User: The site on 4a-hydroxytetrahydrobiopterin dehydratase from Leptospira is a largely helical surface where greasy side chains lie beside charged ones. How can a 72-residue minibinder cover the former while accommodating the latter?

The target sequence is: MNPDWKLEEVKPMKNPLLLTKEELNLFLASFPNWKLERRAQDGIEILTRSYQFTTFIQAFGYLSKIGLLSEKLDHHAEIYNLYGLVKLTVFTHTTKNLTHLDRLFAYQAELLL

The starting binder is: SSKRERLRRLLDAFEDAGYEKFVRELDRKEDAYRRLRESGEDARKIEREIFELIGEMFEFIEEIEEMKRAVS

Computed backbone of the complex, before any changes:
């Protein structure tokens, strides 16, 4: 895990830089439950994370923290929720490839579990 | 303006403090909820507290957005 990630400010990034392949691979190795995909409909690189909570209240509590994170970063994930199941999909819509803002979001979202 | 910049910095600090507070408080209540569920005890009071806190979090988000518009 990159030790600098826990020191990062949780703030919006204006024009976030693209992740290098090395940086992306390091994140995925550090947080193996996040998956890298390329969305077929538009070719955009995405990060996805699924988590099964025991109850809806636990899932919704988590999503409320994701709401706080999203507003704080001015960066919003796609959210899927069915009872205890949550799936987050993170990407930067103005770029084809993932950015440091996507990784920051995913890192913080993992810490919020 | 210089005044506007100072107001934005104060708002950012307020947002940071609220973020940290709500995350900590929600974590604490969810932890209490989990423990009650695992022991088979009544969790209804903590459930209400969680939803009340979530309501406060929503109000905080709206307040931050309103202040950002006022400073923009």
């Amino acid at each position: 895990m990159n030790p600098d990630w826990k020191l990062e400010e949780v703030k919006p990034m204006k024009n976030p830089l693209l992740l290098t392949k090395e940086e992306l691979n390091l994140f995925l190795a550090s947080f193996p439950n996040w998956k890298l995909e390329r969305r077929a409909q538009d070719g955009i690189e995405i990060l996805t994370r699924s988590y099964q909570f025991t109850t809806f209240i636990q899932a919704f509590g988590y999503l409320s923290k994701i709401g706080l994170l999203s507003e704080k970063l001015d960066h919003h994930a796609e959210i899927y929720n069915l009872y205890g199941l949550v799936k987050l999909t993170v990407f930067t819509h103005t770029t084809k490839n993932l950015t440091h803002l996507d990784r920051l979001f995913a890192y913080q979202a993992e810490l919020l579990l | 303006s210089s005044k506007r910049e100072r107001l934005r910095r104060l708002l950012d600090a307020f947002e940071d403090a609220g973020y940290e507070k709500f995350v900590r408080e929600l974590d604490r209540k969810e932890d209490a909820y989990r423990r009650l569920r695992e022991s088979g005890e009544d969790a209804r009071k903590i459930e209400r507290e969680i939803f009340e806190l979530i309501g406060e979090m929503f109000e905080f988000i709206e307040e931050i957005e309103e202040m950002k518009r006022a400073v923009s």

Reply: Two binder helices lie across the target's Ile57, Phe60, Leu68 and Leu69, with its Lys65, Glu71 and Lys72 close by. Each substitution is made on the running best and compared with it. All structures and binding effects here are model predictions, not experimental findings.

User: In the binder's first helix, Tyr33 rests against the target's Ile57 and Gln58. What does Tyr33Leu do?

Reply: It is predicted to destabilize the complex greatly, and the starting design stays. No reliable binding arrangement emerges, so new contacts cannot be described. Leucine is hydrophobic, but may lack the reach and broad face of the ring.

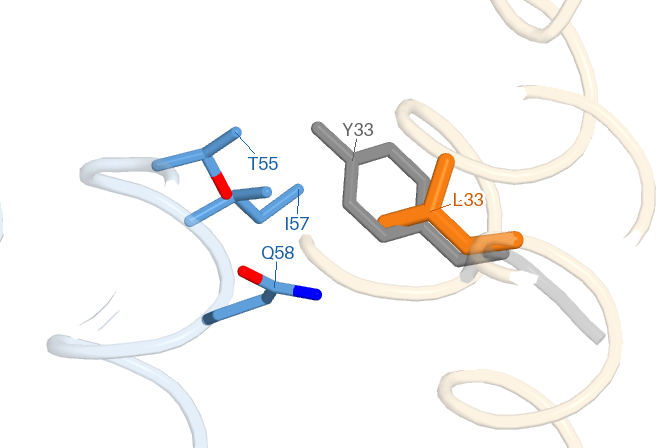
Tyr33Leu is shown with the old side chain in gray, the new one in orange, and target residues Thr55, Ile57 and Gln58 in blue. Each close-up shows one of several predicted models, with close polar atoms joined by dashes; the description keeps to bonds found in a majority of the models.

User: And Tyr33Ser, at that same contact with the target's Ile57 and Gln58?

Reply: Predicted affinity decreases sharply, again without a dependable placement of the binder, so it is dropped. Serine retains a hydroxyl but holds it near the backbone. Both results suggest that the ring's size and shape matter.

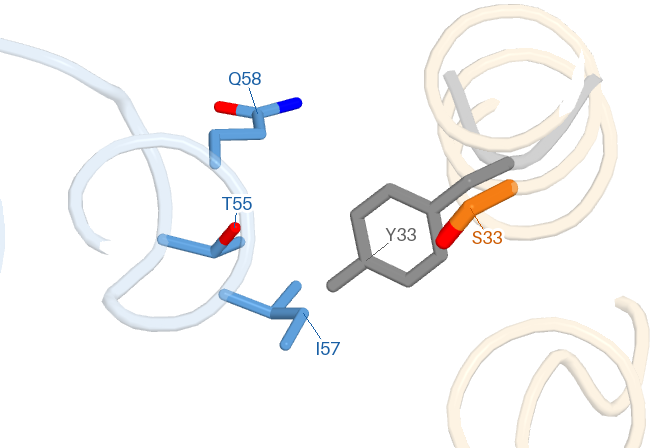
Tyr33Ser is shown near target Thr55, Ile57 and Gln58.

User: Binder Leu26, also in the first helix, lies against the target's Gly61 and Lys65. How does Leu26Glu fare?

Reply: It is predicted to destabilize the complex severely, leaving the binding geometry uncertain, and leucine stays. Although a lysine is nearby, covering the exposed helix surface at a glycine probably calls for a nonpolar group. A carboxylate there would have to shed water.

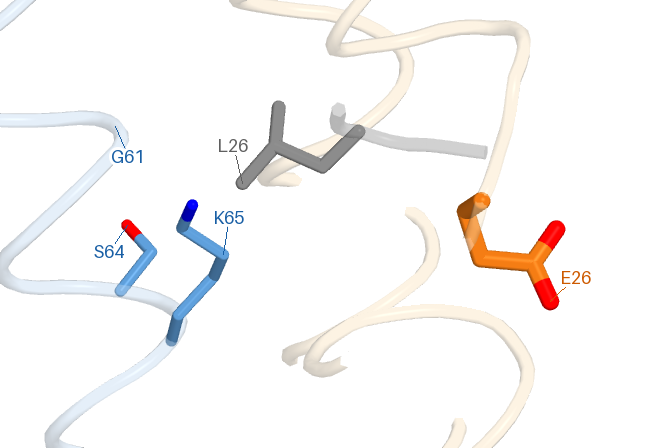
Leu26Glu, laid onto the earlier design's pose, is shown with target Gly61, Ser64 and Lys65.

User: Earlier in that helix, binder Glu15 contacts the target's Lys72. What about Glu15Tyr?

Reply: Predicted affinity decreases, and the substitution is set aside. Tyrosine keeps the Lys72 contact and hydrogen-bonds to the backbone of target Leu68, but binder Phe51 loses touch with target Phe60. The bulky ring may shift the binder, costing more than the new bond supplies.

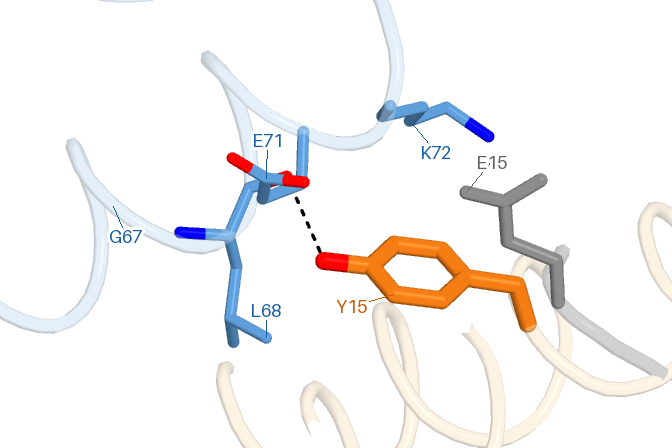
Glu15Tyr is shown among target Gly67, Leu68, Glu71 and Lys72.

User: In the second helix, binder Glu65 sits close to the target's Glu71. What happens with Glu65Gln?

Reply: This is predicted to stabilize the complex, and the design becomes the running best. Gln65 hydrogen-bonds to target Glu71. The likely benefit is that an amide of similar size removes the repulsion between negative charges while remaining polar.

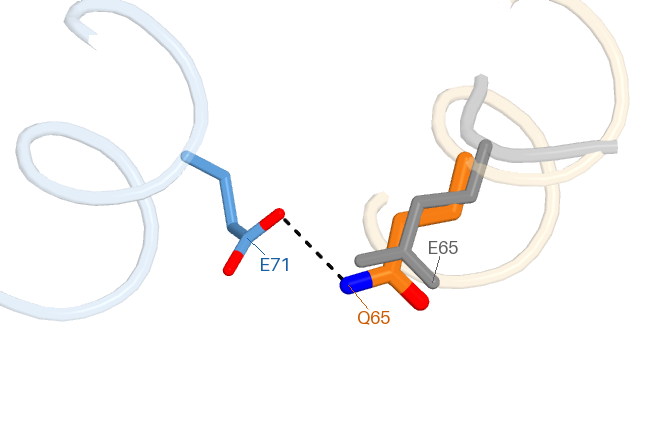
Glu65Gln is shown beside target Glu71.

User: Binder Glu47, near the start of the second helix, leans on the target's Ile57. How does Glu47Asn compare?

Reply: Predicted affinity decreases steeply, so Glu47 stays. Asparagine only grazes Ile57, and binder Tyr33 loses a hydrogen bond to target Thr55 that the running best has. Glutamate's extra methylene probably helps cover the isoleucine, a reminder that charged residues also offer nonpolar surface.

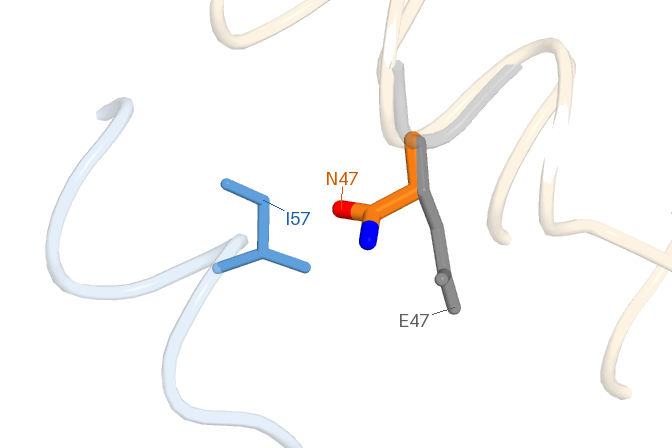
Glu47Asn is shown next to target Ile57.

User: Asp27 in the binder's first helix forms a salt bridge with the target's Lys65. What follows from Asp27Met?

Reply: The substitution is predicted to destabilize the complex strongly and is not kept. Methionine lies against Lys65, while binder Glu30 takes up a salt bridge to that lysine. The replacement pairing apparently cannot make up for a negative charge at position 27.

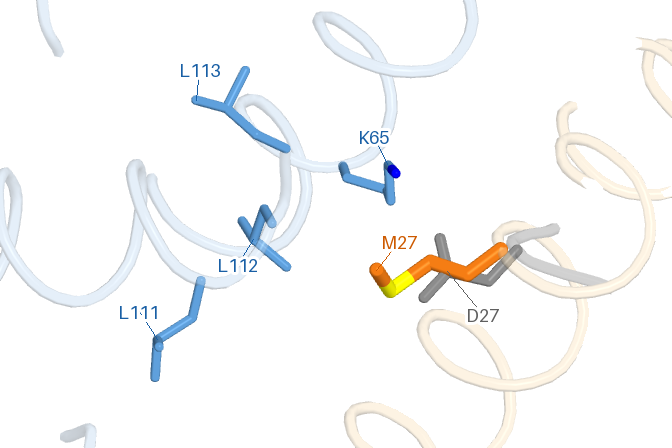
Asp27Met is shown with target Lys65, Leu111, Leu112 and Leu113.

User: Binder Met57, midway along the second helix, touches the target's Ser64, Lys65 and Leu68. What does Met57Lys do?

Reply: Predicted affinity decreases greatly, and methionine stays. Lysine retains only the Leu68 contact. Binder Phe22 and Phe58 gain contacts, but binder Tyr19 leaves target Leu69 and binder Ile61 leaves target Glu71. A positive charge probably fits poorly in this partly greasy spot near target Lys65.

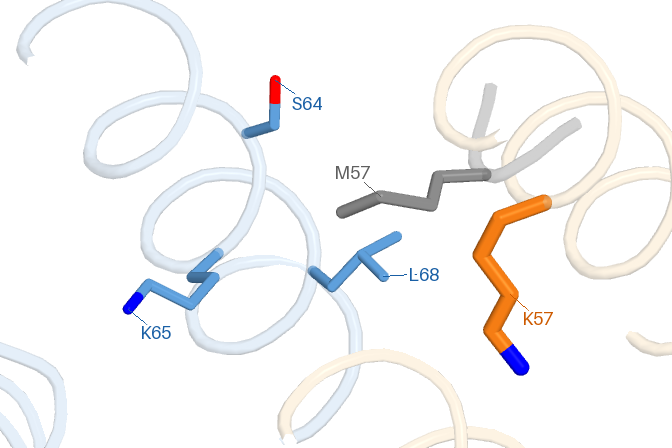
Met57Lys is shown facing target Ser64, Lys65 and Leu68.

User: Tyr19 in the binder's first helix spans the target's Leu68, Leu69 and Lys72. What about Tyr19Val?

Reply: A large decrease in affinity is predicted, with no trustworthy docked structure, so Tyr19 remains. Valine is probably too short to cover both leucines and the lysine's hydrocarbon stem.

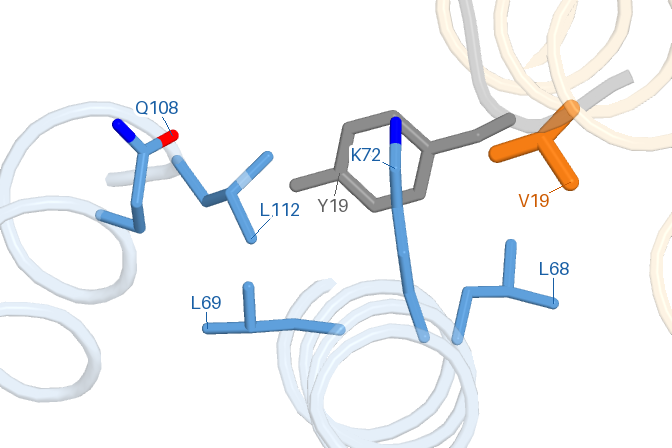
Tyr19Val is shown with target Leu68, Leu69, Lys72, Gln108 and Leu112.

User: Binder Ile54, in the second helix, meets the target's Phe60 and Ser64. How does Ile54Thr fare?

Reply: Predicted affinity is about the same, and the running best keeps isoleucine. Threonine touches both target residues too. Its similar branching may preserve the fit, with the neighboring serine making a hydroxyl tolerable.

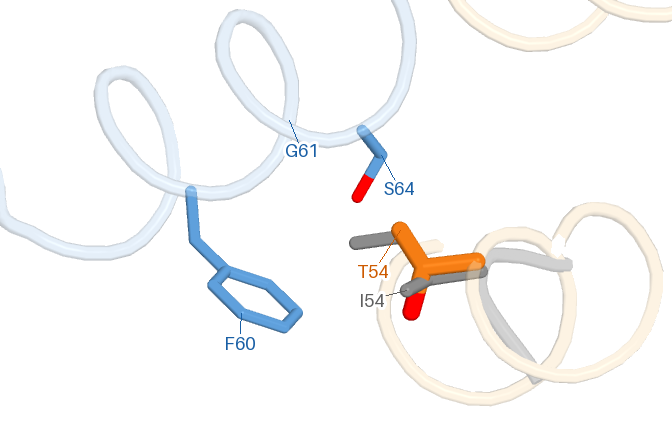
Ile54Thr is shown beside target Phe60, Gly61 and Ser64.

User: Glu30 in the binder's first helix rests against the target's Gln58. What is the effect of Glu30Tyr?

Reply: It is predicted to destabilize the complex substantially and is discarded. The binder has no well-determined position, so the cause is unclear, though a rigid ring may not fit where a flexible side chain does.

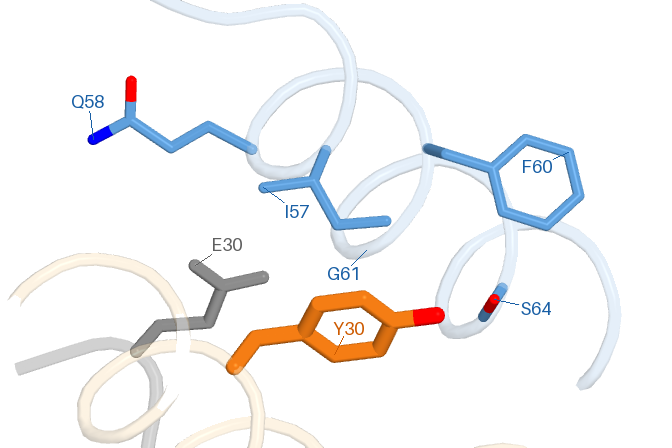
Glu30Tyr is shown with target Ile57, Gln58, Phe60, Gly61 and Ser64.

User: The binder's own Phe60, in the second helix, just brushes the target's Leu68. And Phe60Met?

Reply: Predicted affinity decreases sharply, so phenylalanine stays. Methionine makes no lasting target contact. Binder Phe22 gains contact with target Leu68, but binder Tyr19, Met57 and Ile61 lose their contacts with target Leu69, Ser64 and Glu71, respectively. The ring may mainly brace the binder's helices, positioning other side chains.

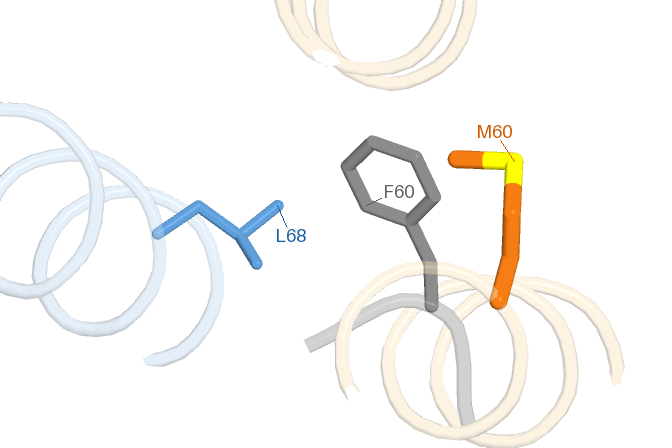
Phe60Met is shown near target Leu68.

User: In the running best, binder Glu15 only skims the target's Lys72. What does Glu15Val do?

Reply: It is predicted to stabilize the complex greatly, making Glu15Val/Glu65Gln the running best. Valine settles against Lys72, and binder Phe22, Ile61 and Ile64 gain contacts with target Leu68, Gly67 and Glu71, respectively, although binder Gln65 loses its hydrogen bond to Glu71. A compact nonpolar group may let both helices seat more closely than glutamate or the larger tyrosine allows.

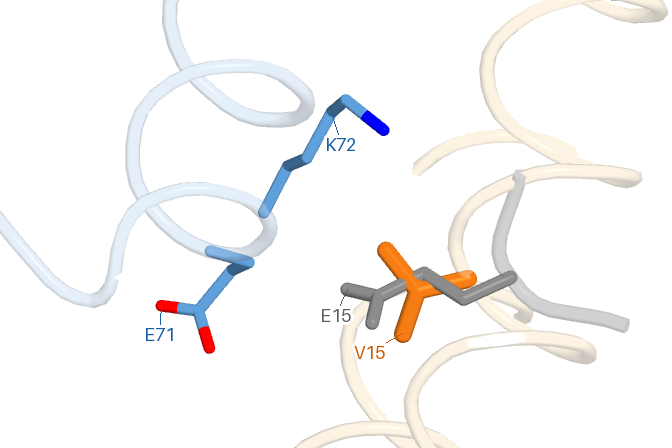
Glu15Val is shown beside target Glu71 and Lys72.

User: Binder Met57 still touches the target's Ser64, Lys65 and Leu68. How does Met57Leu compare?

Reply: Predicted affinity decreases, and Met57 is retained. Leucine contacts Ser64 and Leu68 but misses Lys65, and binder Glu30 parts from target Gln58. Taken with the lysine result, this suggests a need for a side chain that is both long and uncharged.

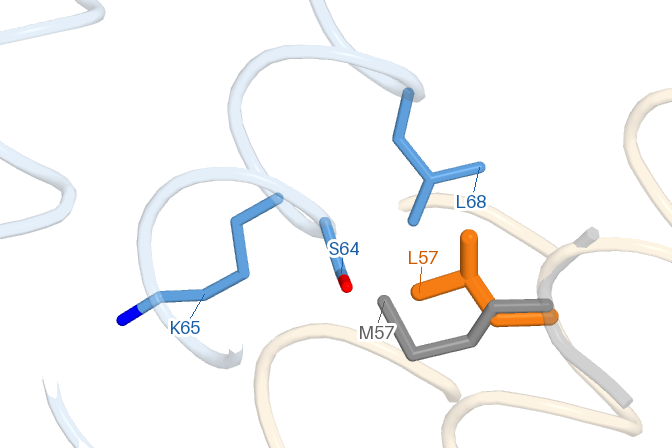
Met57Leu is shown facing target Ser64, Lys65 and Leu68.

User: Binder Arg28, in the first helix, has no persistent contact with the target. What happens with Arg28Glu?

Reply: Predicted affinity is essentially unchanged, and arginine stays. Glutamate does not engage the target either, which probably explains why reversing the charge matters so little.

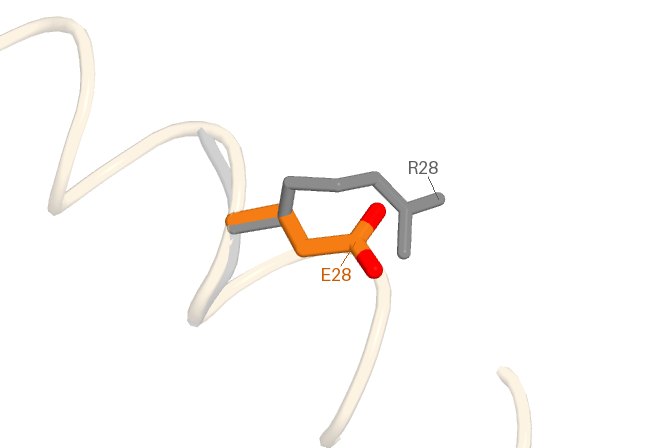
Arg28Glu is shown with no target residue close enough to be drawn.

User: Phe22 in the binder's first helix now lies against the target's Leu68. What about Phe22Leu?

Reply: The complex is predicted to be about as stable as before, and the running best stands. Leucine keeps the Leu68 contact, although binder Phe60 loses its own and binder Glu30 leaves target Gln58. Nonpolar bulk seems sufficient here, even without a ring.

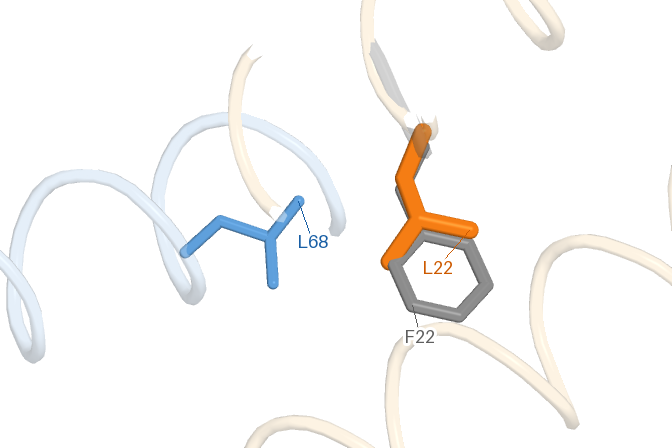
Phe22Leu is shown next to target Leu68.

User: Binder Tyr33 now hydrogen-bonds to the target's Thr55 and rests against Thr55, Ile57 and Gln58. What does Tyr33Leu do in this background?

Reply: It is predicted to destabilize the complex, though less severely than in the starting design, and is not adopted. Leucine makes only a glancing contact with Ile57, and the hydrogen bond is gone. Improved contacts elsewhere may hold the binder in place, but tyrosine's reach still appears valuable.

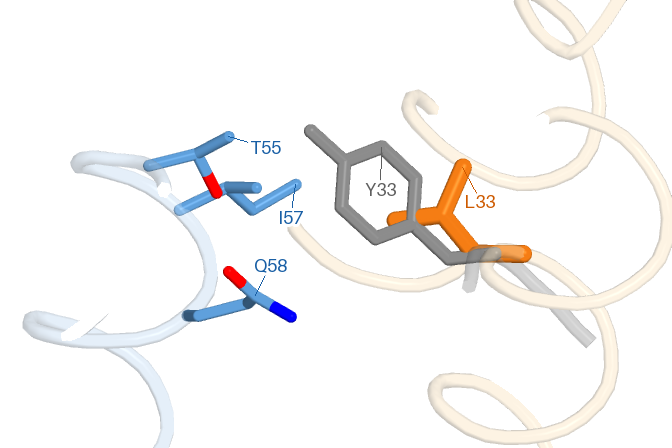
Tyr33Leu is shown near target Thr55, Ile57 and Gln58.

User: Binder Glu30 contacts the target's Gln58 in the running best. How does Glu30Gly fare?

Reply: Predicted affinity decreases greatly, so glutamate remains. Glycine has no stable target contact, binder Arg37 leaves target Thr55, and binder Ile61 leaves target Gly67. Glycine may also loosen the helix. With tyrosine disfavored too, the position seems to suit a flexible, helix-friendly side chain.

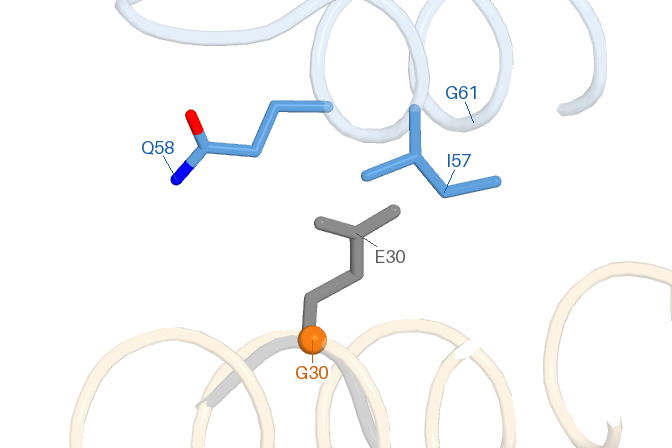
Glu30Gly is shown with target Ile57, Gln58 and Gly61.

User: Binder Gln65 is now in only faint contact with the target's Glu71. What follows from Gln65Leu?

Reply: It is predicted to destabilize the complex strongly, and glutamine stays. Leucine's contact with Glu71 is similarly faint, so the contacts do not explain the loss. Since glutamine also outperforms glutamate, a neutral polar group may suit this spot beside a carboxylate.

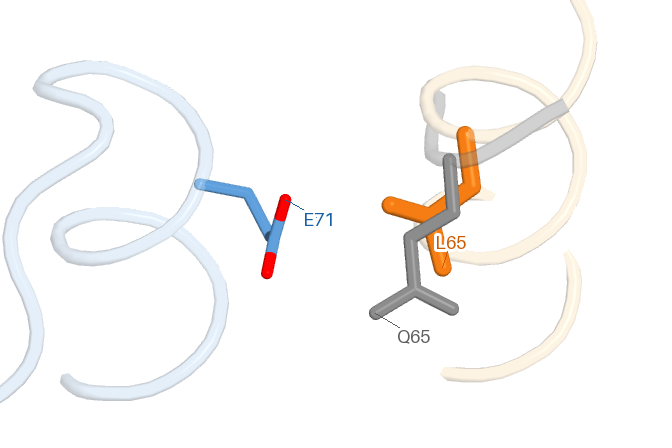
Gln65Leu is shown beside target Glu71.

User: Which design is best overall?

Reply: The one carrying Glu15Val/Glu65Gln. Its predicted affinity is far higher than the starting design's, and its interface is modelled with confidence.

Its sequence is: SSKRERLRRLLDAFVDAGYEKFVRELDRKEDAYRRLRESGEDARKIEREIFELIGEMFEFIEEIQEMKRAVS

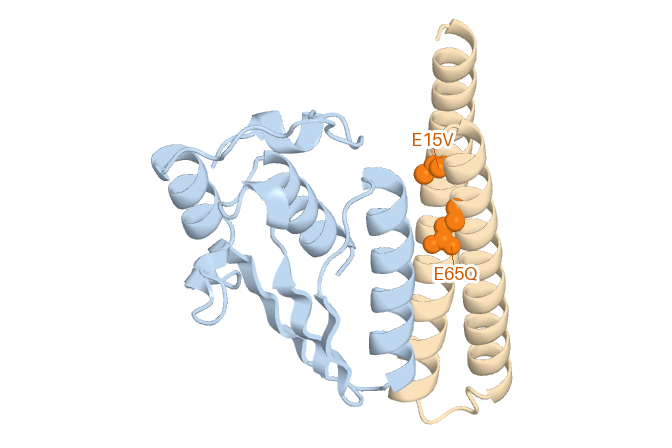
The whole final complex is shown with the target in pale blue, the binder in pale orange, and side chains that differ from the start as orange spheres.

User: What does this target want from a binder?

Reply: The predictions favor large aromatic residues toward both ends of the patch: binder Tyr19 over the target's Leu68, Leu69 and Lys72, and binder Tyr33 over its Thr55, Ile57 and Gln58. Between them, they favor nonpolar Leu26 against target Gly61 and long, uncharged Met57 across target Ser64, Lys65 and Leu68. The binder's Phe60 seems to support this arrangement.

Around that core, the predictions favor compact, nonpolar Val15 against target Lys72, negatively charged Asp27 paired with target Lys65, and neutral, polar Gln65 near target Glu71. Binder Glu30 and Glu47 appear to supply useful reach toward target Gln58 and Ile57. There is some latitude at binder positions 22, 28 and 54, which accept leucine, glutamate and threonine, respectively.

On the binder, the predictions argue against shrinking either tyrosine, shortening Glu47, replacing Phe60 with methionine, or putting charge at 26 or 57. They also disfavor tyrosine at 15 or 30, glycine at 30, an acid at 65, and greasy replacements for Asp27 or Gln65.